The target is an antibiotic biosynthesis monooxygenase from Solibacillus, or possibly one domain of it. Its binding site spans helices and loops, where exposed hydrophobic side chains lie among lysines and serines.

Target sequence: MFTVTNRICVKKGFGHKMAPAFIASKSLLNWDGFNKVEVNVCTQPEDHDEMNIMSYWDTLEQFESWRISDDFKAIHSRQASGSGESPVISNRVVISEIAGVLAK

The starting design is an 89-residue minibinder that meets this site mainly through helices 1 and 2.

Starting sequence: SSMEELEYQFKRLAFAMFDAIFEYEKRVENGEDDDNEKNKKALKALDKLVDEFTERFIELQNKDSSEEDFEKILKEYRKRLEEILKKYQ

In silico complex, binder last:
């Protein structure tokens, strides 16, 4: 099982504000291999917030299948790029294999 | 249109609201507008709008609502965003 985490740096104060927008993806529950998505907000830095959009997948191939489909829909549904400036500063995608679990 | 397309339209509209909030925050911080109370009122309206919009969209998902119900909310909140931006421009 793998985690795919998008670590997004946003303007200070936007982390909790933007978090609900990342879990409004009920259609994702029907994708083979998808398990869950969590949105974690780190507010410890003084000059930004960090959002971690962490998704759990049985295999990376299943995640890649979904990502390719999502990119395709974005291209075909998009009319024009509307945003010149946004509260998003940067992002980095981190892919990890789950090596062990201790849970209650 | 499929539910996946409706969710994409939701994301686009939600991010348009976040971008608008970011724009008005910059206006308040820069102090270049003589009417900063107007900009602060815009921020309050936009913040409330995005909180309501995201809450209602997710609620419709949790209730397995019809695609027509989602389309109504998208149309409503797109119009309300346009009205706020026009009022406070």
């Amino acid at each position: 099982m793998f985690t795919v985490t998008n670590r997004i740096c946003v303007k200070k104060g936007f982390g909790h504000k933007m978090a609900p927008a990342f879990i409004a993806s009920k259609s994702l529950l029907n994708w083979d291999g998808f398990n869950k998505v969590e949105v974690n907000v780190c507010t410890q830095p003084e000059d930004h917030d960090e959002m971690n959009i962490m998704s759990y997948w049985d295999t990376l191939e299943q995640f890649e299948s979904w990502r390719i489909s999502d990119d395709f829909k974005a291209i075909h549904s998009r009319q024009a790029s509307g945003s010149g400036e946004s509260p998003v500063i940067s992002n980095r995608v981190v892919i990890s294999e789950i090596a062990g679990v201790l849970a209650k | 249109s499929s539910m996946e397309e409706l969710e994409y339209q939701f994301k686009r509209l939600a991010f348009a609201m976040f971008d608008a909030i970011f724009e008005y925050e910059k206006r308040v911080e820069n102090g270049e507008d003589d009417d900063n109370e107007k900009n602060k009122k815009a921020l309050k309206a936009l913040d409330k709008l995005v909180d309501e919009f995201t809450e209602r969209f997710i609620e419709l998902q949790n209730k397995d609502s019809s695609e027509e119900d989602f389309e109504k909310i998208l149309k409503e909140y797109r119009k309300r965003l346009e009205e706020i931006l026009k009022k406070y421009q």

All structures and outcomes here are computed by structure prediction, and no binding was measured. Each variant is compared with the parent sequence, the best design up to that point. Substitutions are always in the binder, and the target's residues are marked as such.

## Variant 1: positions 4, 15 and 62

What do E4→Y, F15→L and N62→Q do together?

Prediction: The variant ranks far worse. Y4 trades a salt bridge with target K73 for packing against target S27, D71 and I75. The smaller L15 keeps target F22 but loses M18, and Q62 makes no lasting contact. Binder F18, F57 and I58 also lose packing around target P20, A21 and A24, suggesting a poorer overall fit. The parent stays.

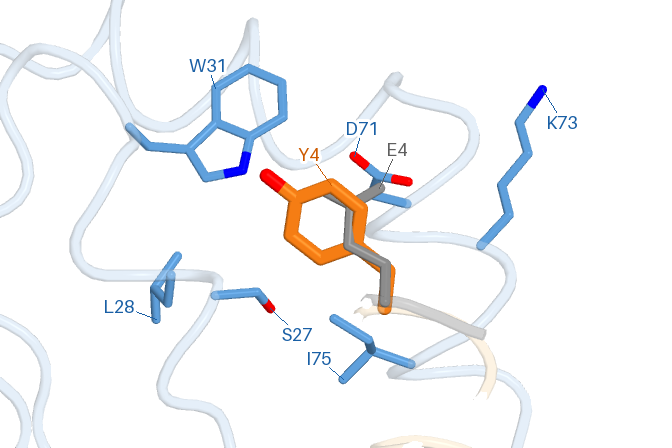
E4→Y near target S27, D71, K73 and I75, with the old side chain gray, the new one orange and target residues blue. Dashes in these pictures mark polar contacts in a single prediction; the text goes by what most predictions agree on, which may be fewer bonds.

## Variant 2: positions 21 and 54

How does the binder respond to I21→M and T54→I?

Prediction: The modelled interaction gets stronger. On helix 1, the flexible M21 keeps target F14 and also reaches K17. On helix 2, threonine only grazed target P20, whereas isoleucine packs against P20 and A21, a nonpolar surface that plausibly suits it. Either substitution could be responsible, and both are carried forward.

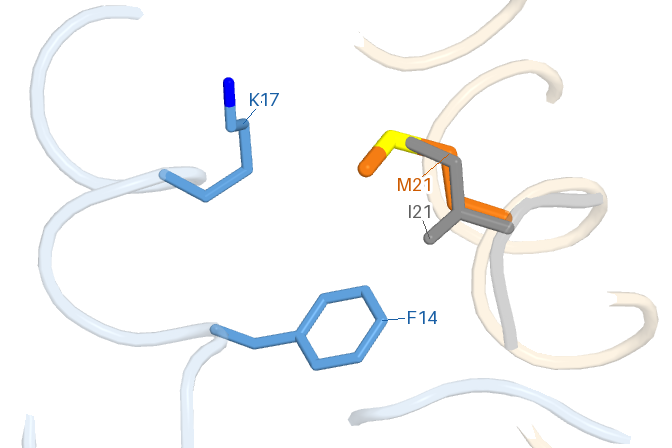
I21→M beside target F14 and K17.

## Variant 3: positions 12 and 22

What follows from R12→K and F22→Y?

Prediction: Predicted binding is essentially unchanged. Y22 retains the phenylalanine's packing against target K11, F14 and E85 to P87, and adds a hydrogen bond to that lysine. However, binder E25 and E29 lose their salt bridges to it, which may cancel any gain. K12 largely withdraws from target S77. Neither substitution is kept.

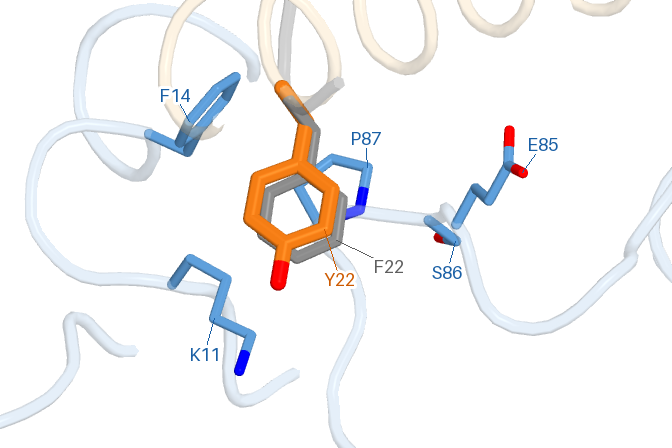
F22→Y among target K11, F14, E85, S86 and P87.

## Variant 4: positions 7, 18 and 47

What happens with E7→I, F18→L and D47→F?

Prediction: The effect is strongly negative, and no reliable binding pose emerges. In the parent, E7 hydrogen-bonds to target S27 and the backbone of K26 and S27, F18 rests on target K17, M18 and A21, and D47 pairs with target K17. The replacements offer neither those polar groups nor the ring at 18, though which loss matters most is unclear. The parent stands.

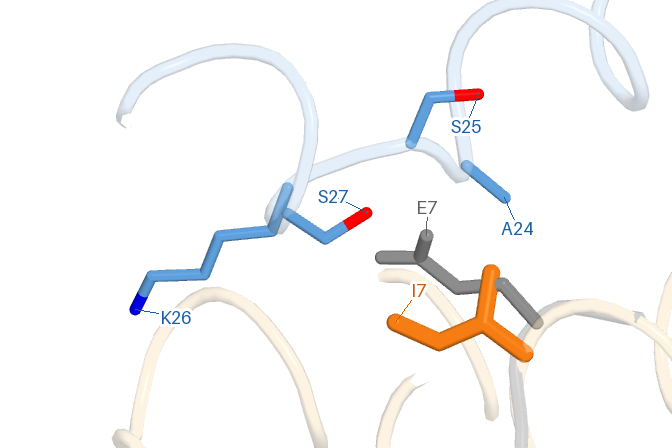
E7→I near target A24 to S27, with the variant laid onto the parent's pose.

## Variant 5: positions 4, 8 and 25

Where do E4→P, Y8→G and E25→L take the design?

Prediction: Predicted binding is improved. P4 gives up the salt bridge to target K73 and settles against target S27, D71 and I75. G8 merely brushes target A74 and I75, where tyrosine had leaned on K73 and S77. L25 loses a salt bridge to target K11 but offers target F14 a fully nonpolar neighbor, and binder K11 gains a hydrogen bond to target H76.

Proline is usually tolerated in a helix's first turn, and removing the tyrosine may let that end sit closer. Y4 reached the same target residues in variant 1, so those contacts alone cannot explain the gain. All three substitutions join the parent sequence.

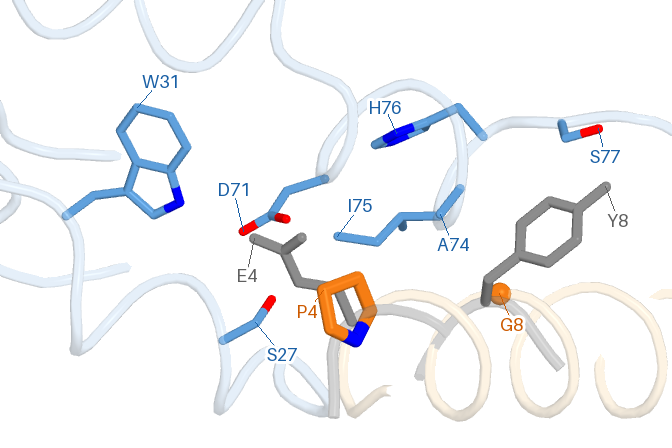
E4→P and Y8→G near target S27, D71, A74, I75, H76 and S77.

## Variant 6: positions 4, 47 and 51

How do P4→V, D47→Y and D51→W fare?

Prediction: This combination ranks worse. V4 keeps target D71 and I75 but loses S27. Both aspartates on helix 2 had formed salt bridges with target K17; now Y47 only packs against it, and W51 just grazes target P20. Leaving that lysine without its acidic partners is a plausible cause. The parent is retained.

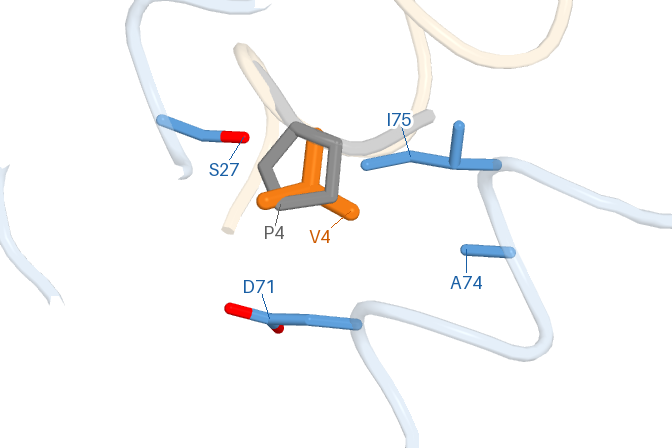
P4→V near target S27, D71, A74 and I75.

## Variant 7: positions 12 and 29

What is the effect of R12→E and E29→V?

Prediction: The variant ranks about level with the parent. R12 had little contact with the target, while the oppositely charged E12 forms a salt bridge with target R78. V29, meanwhile, drops the salt bridge to target K11. The changes may offset each other, or both exposed pairings may contribute little. Neither is adopted.

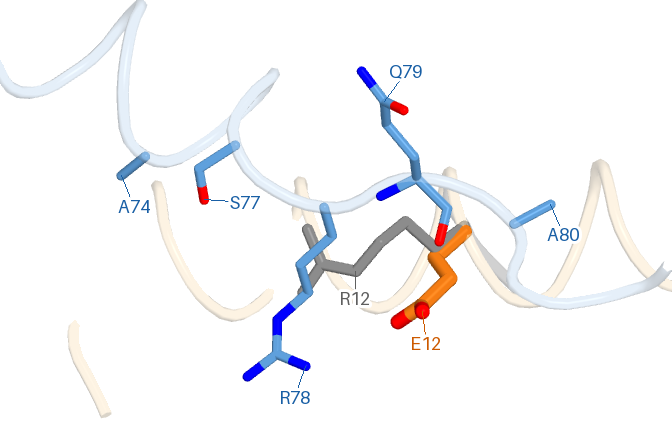
R12→E near target A74, S77 and R78.

## Variant 8: positions 3, 50 and 58

Do M3→Q, V50→T and I58→V change the picture?

Prediction: The predicted effect is neutral. Q3 loosens the methionine's contact with target K26, and T50 only skims target K17, as valine did. The shorter V58 loses target I23 and hardly reaches A24. These contacts appear to be peripheral, and the parent stays.

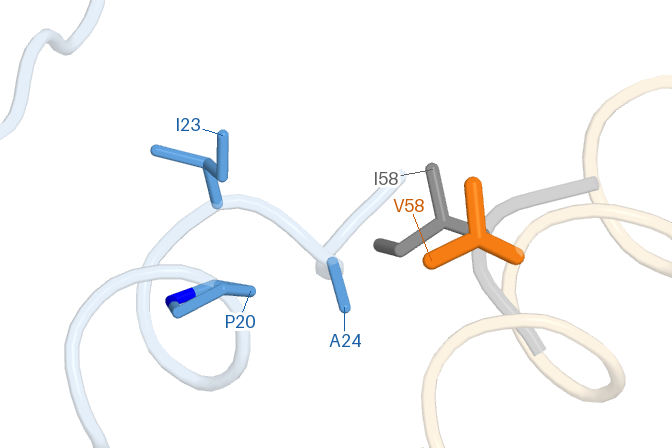
I58→V beside target P20, I23 and A24.

## Variant 9: positions 47 and 58

What comes of D47→S and I58→A?

Prediction: The modelled interaction holds steady. S47 replaces the salt bridge to target K17 with a hydrogen bond, and binder D51 still supplies a negative charge there. A58 loses the packing on target I23 and A24, further suggesting that isoleucine is dispensable here. Nothing is carried forward.

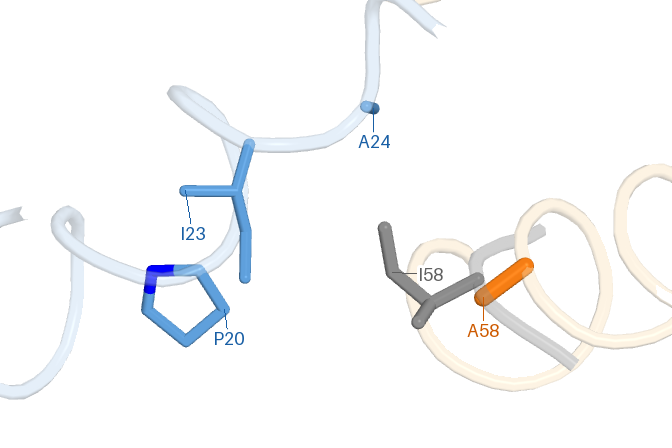
I58→A beside target P20, I23 and A24.

## Variant 10: positions 15 and 25

How does the design take F15→L with L25→F?

Prediction: It ranks about the same. L15 has only a faint hold on target M18 and F22, where phenylalanine packed, while F25 covers target K11 as well as F14. F15→L also appeared in variant 1, so it is not always damaging, although F25 could be compensating here. The parent remains.

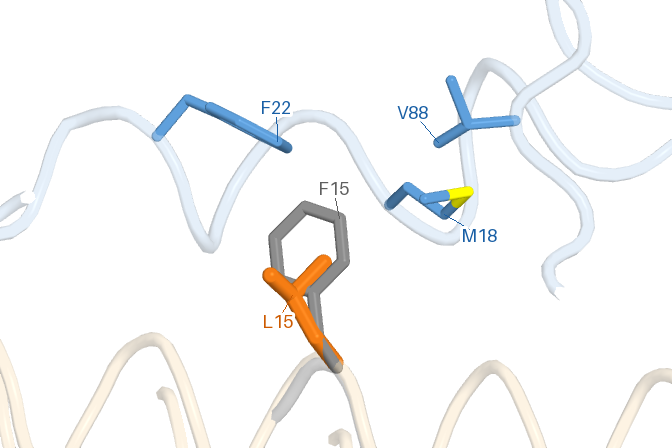
F15→L near target M18, F22 and V88.

## Variant 11: positions 18, 61 and 64

What do F18→W, Q61→M and D64→G bring?

Prediction: Predicted binding stays about where it was. The larger W18 keeps target K17, M18 and A21 and extends to target F22. M61 packs along target A24 to K26 but cannot make glutamine's hydrogen bonds to the backbone, and G64 loses the salt bridge to target K26. Extra packing may balance the polar losses. The parent is kept.

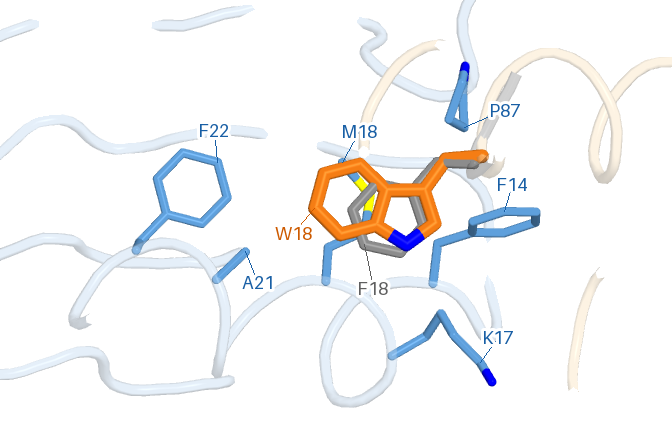
F18→W among target F14, K17, M18, A21, F22 and P87.

## Variant 12: positions 8 and 18

What happens when G8→I accompanies F18→V?

Prediction: Predicted binding is reduced. I8 finds no stable partner where glycine brushed target A74 and I75, and binder P4 loses target D71 and I75. V18 keeps target M18 but exchanges K17 and A21 for F14 and P87. The binder appears to shift, perhaps because valine cannot fill the ring's space or because isoleucine displaces the start of helix 1. Both are discarded.

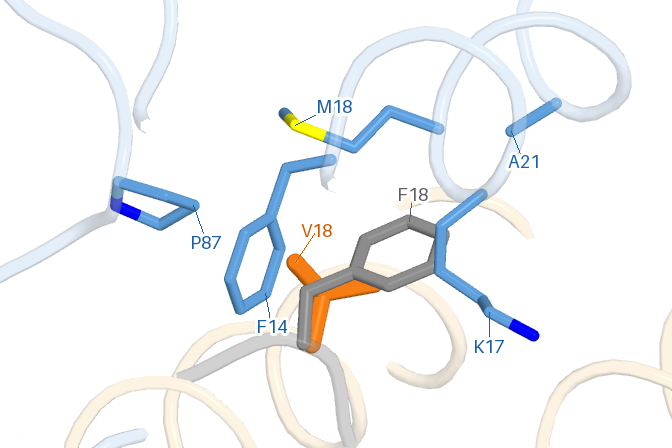
F18→V among target F14, K17, M18, A21 and P87.

## Variant 13: positions 18, 22 and 47

What is the result of F18→D, F22→Y and D47→Y?

Prediction: The variant ranks far worse, with no dependable pose to inspect. F22→Y was tolerated in variant 3, which points toward the other substitutions. D18 would put a charge where a ring lay against target M18 and A21, and burying a charge is usually costly. Y47 also removes an acidic partner of target K17. The parent stands.

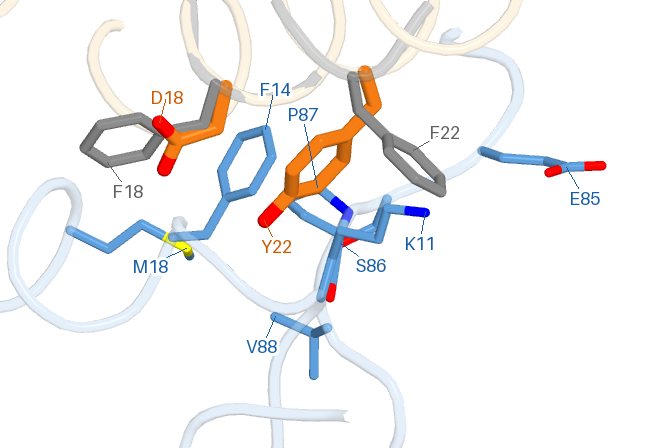
F22→Y and F18→D near target K11, F14, M18 and E85 to V88, with the variant laid onto the parent's pose.

## Variant 14: positions 7, 12 and 58

How do E7→L, R12→Y and I58→V play out?

Prediction: The modelled interaction gets weaker. L7 packs on target S25 and I75 but forfeits the glutamate's hydrogen bonds to target K26 and S27. Y12 gains packing on target R78 and S81, and V58 retains only target A24. Since V58 was tolerated in variant 8, the lost hydrogen bonds are a likely explanation, though Y12 may contribute. None is kept.

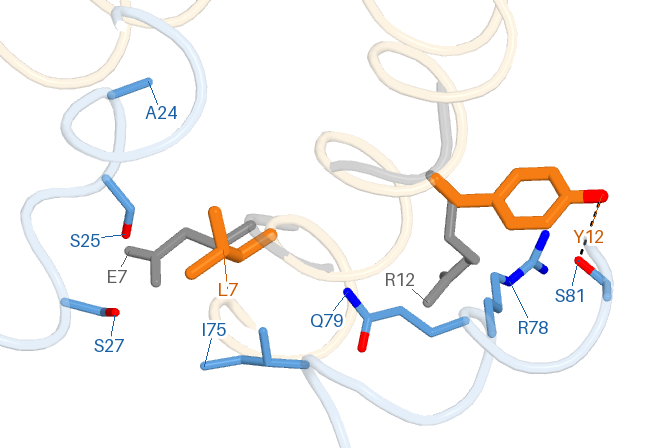
E7→L and R12→Y near target S25, S27, I75, R78 and S81.

## Variant 15: positions 19 and 47

Do D19→E and D47→N make a difference?

Prediction: The ranking hardly moves. E19 rests on target S86 just as aspartate did. N47 turns the salt bridge with target K17 into a hydrogen bond, much like serine in variant 9, so a small polar residue seems sufficient with binder D51 present. The parent continues.

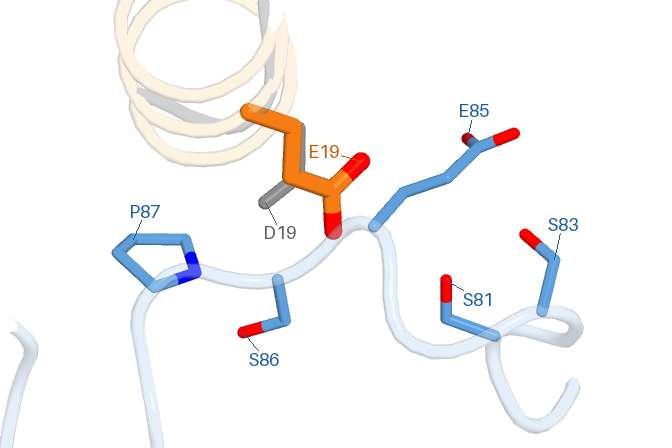
D19→E near target E85, S86 and P87.

## Variant 16: positions 4 and 22

What about P4→V paired with F22→W?

Prediction: Predicted binding is effectively unchanged. V4 again loses target S27 while holding D71 and I75, and W22 keeps the phenylalanine's contacts with target K11, F14 and E85 to P87. Valine's tolerance here suggests that the setback in variant 6 came from positions 47 and 51. Neither substitution is retained.

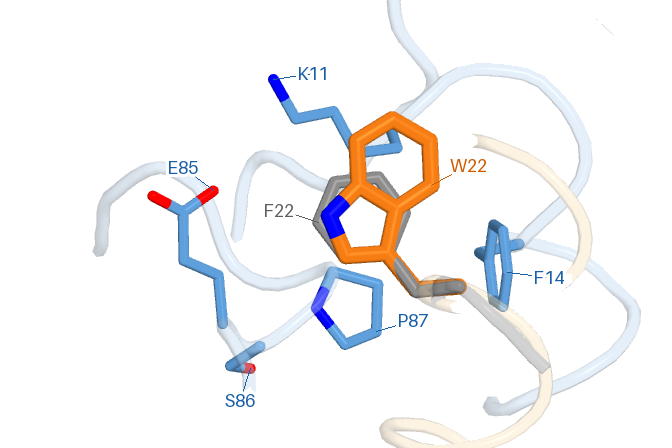
F22→W among target K11, F14, E85, S86 and P87.

## Variant 17: positions 11 and 15

How do K11→S and F15→W compare with the parent?

Prediction: They rank about equally. S11 loses the hydrogen bond to target H76 and only grazes target I75. W15 keeps target M18 while swapping target F22 for V88. Neither the hydrogen bond nor the exact ring seems essential, and the parent stays.

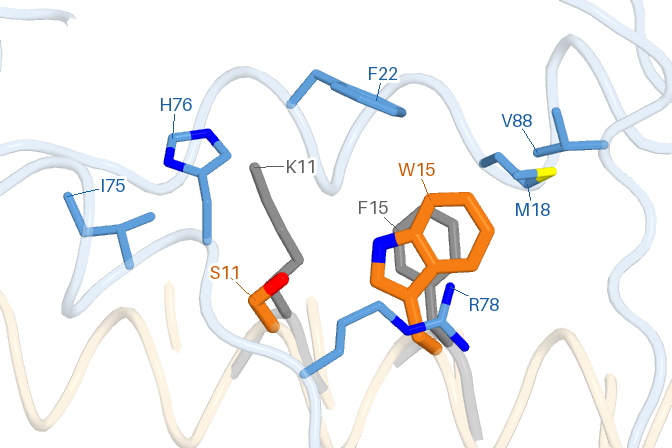
F15→W and K11→S near target M18, F22, I75, H76 and V88.

## The resulting design

The best design overall is variant 5, carrying I21→M, T54→I, E4→P, Y8→G and E25→L. It ranks better than the starting design, and its interface is predicted with confidence.

Final sequence: SSMPELEGQFKRLAFAMFDAMFEYLKRVENGEDDDNEKNKKALKALDKLVDEFIERFIELQNKDSSEEDFEKILKEYRKRLEEILKKYQ

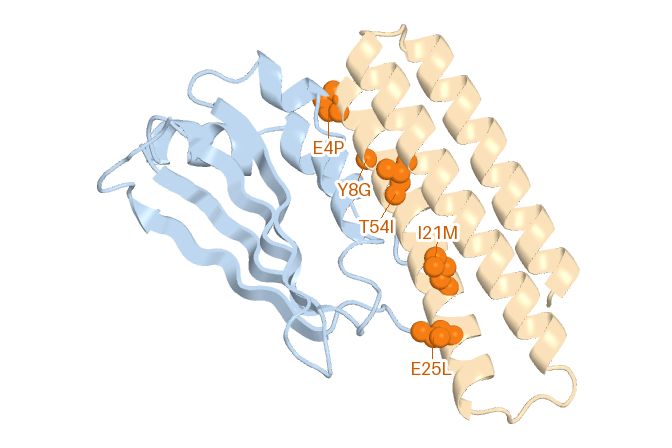
The final complex, with the target pale blue, the binder pale orange and side chains that differ from the start as orange spheres.

## What this target wants

The predictions favor a hydrophobic core on helix 1, flanked by polar contacts. Substitutions always came in groups, so each position's role is an inference.

Binder position 18 appears to need an aromatic ring, F or W, against target K17, M18 and A21. Position 22 accepts F, Y or W between target F14 and the E85 to P87 loop, while position 15 tolerates L or W in some combinations. The favored design extends this core with M21 and L25 on target F14, and I54 on target P20 and A21. At the start of helix 1, it pairs a compact P4 with G8, though V4 is also tolerated.

Among polar contacts, the predictions favor E7, hydrogen-bonded to target K26 and S27, and acidic partners for target K17 at positions 47 and 51, with S or N acceptable at 47. Binder positions 3, 11, 29, 50, 58, 61 and 64 look more forgiving. The things to avoid are those that recur in the lower-ranked variants: a non-aromatic residue at 18, a hydrophobic replacement for E7, and bulky aromatics in place of the aspartates facing target K17.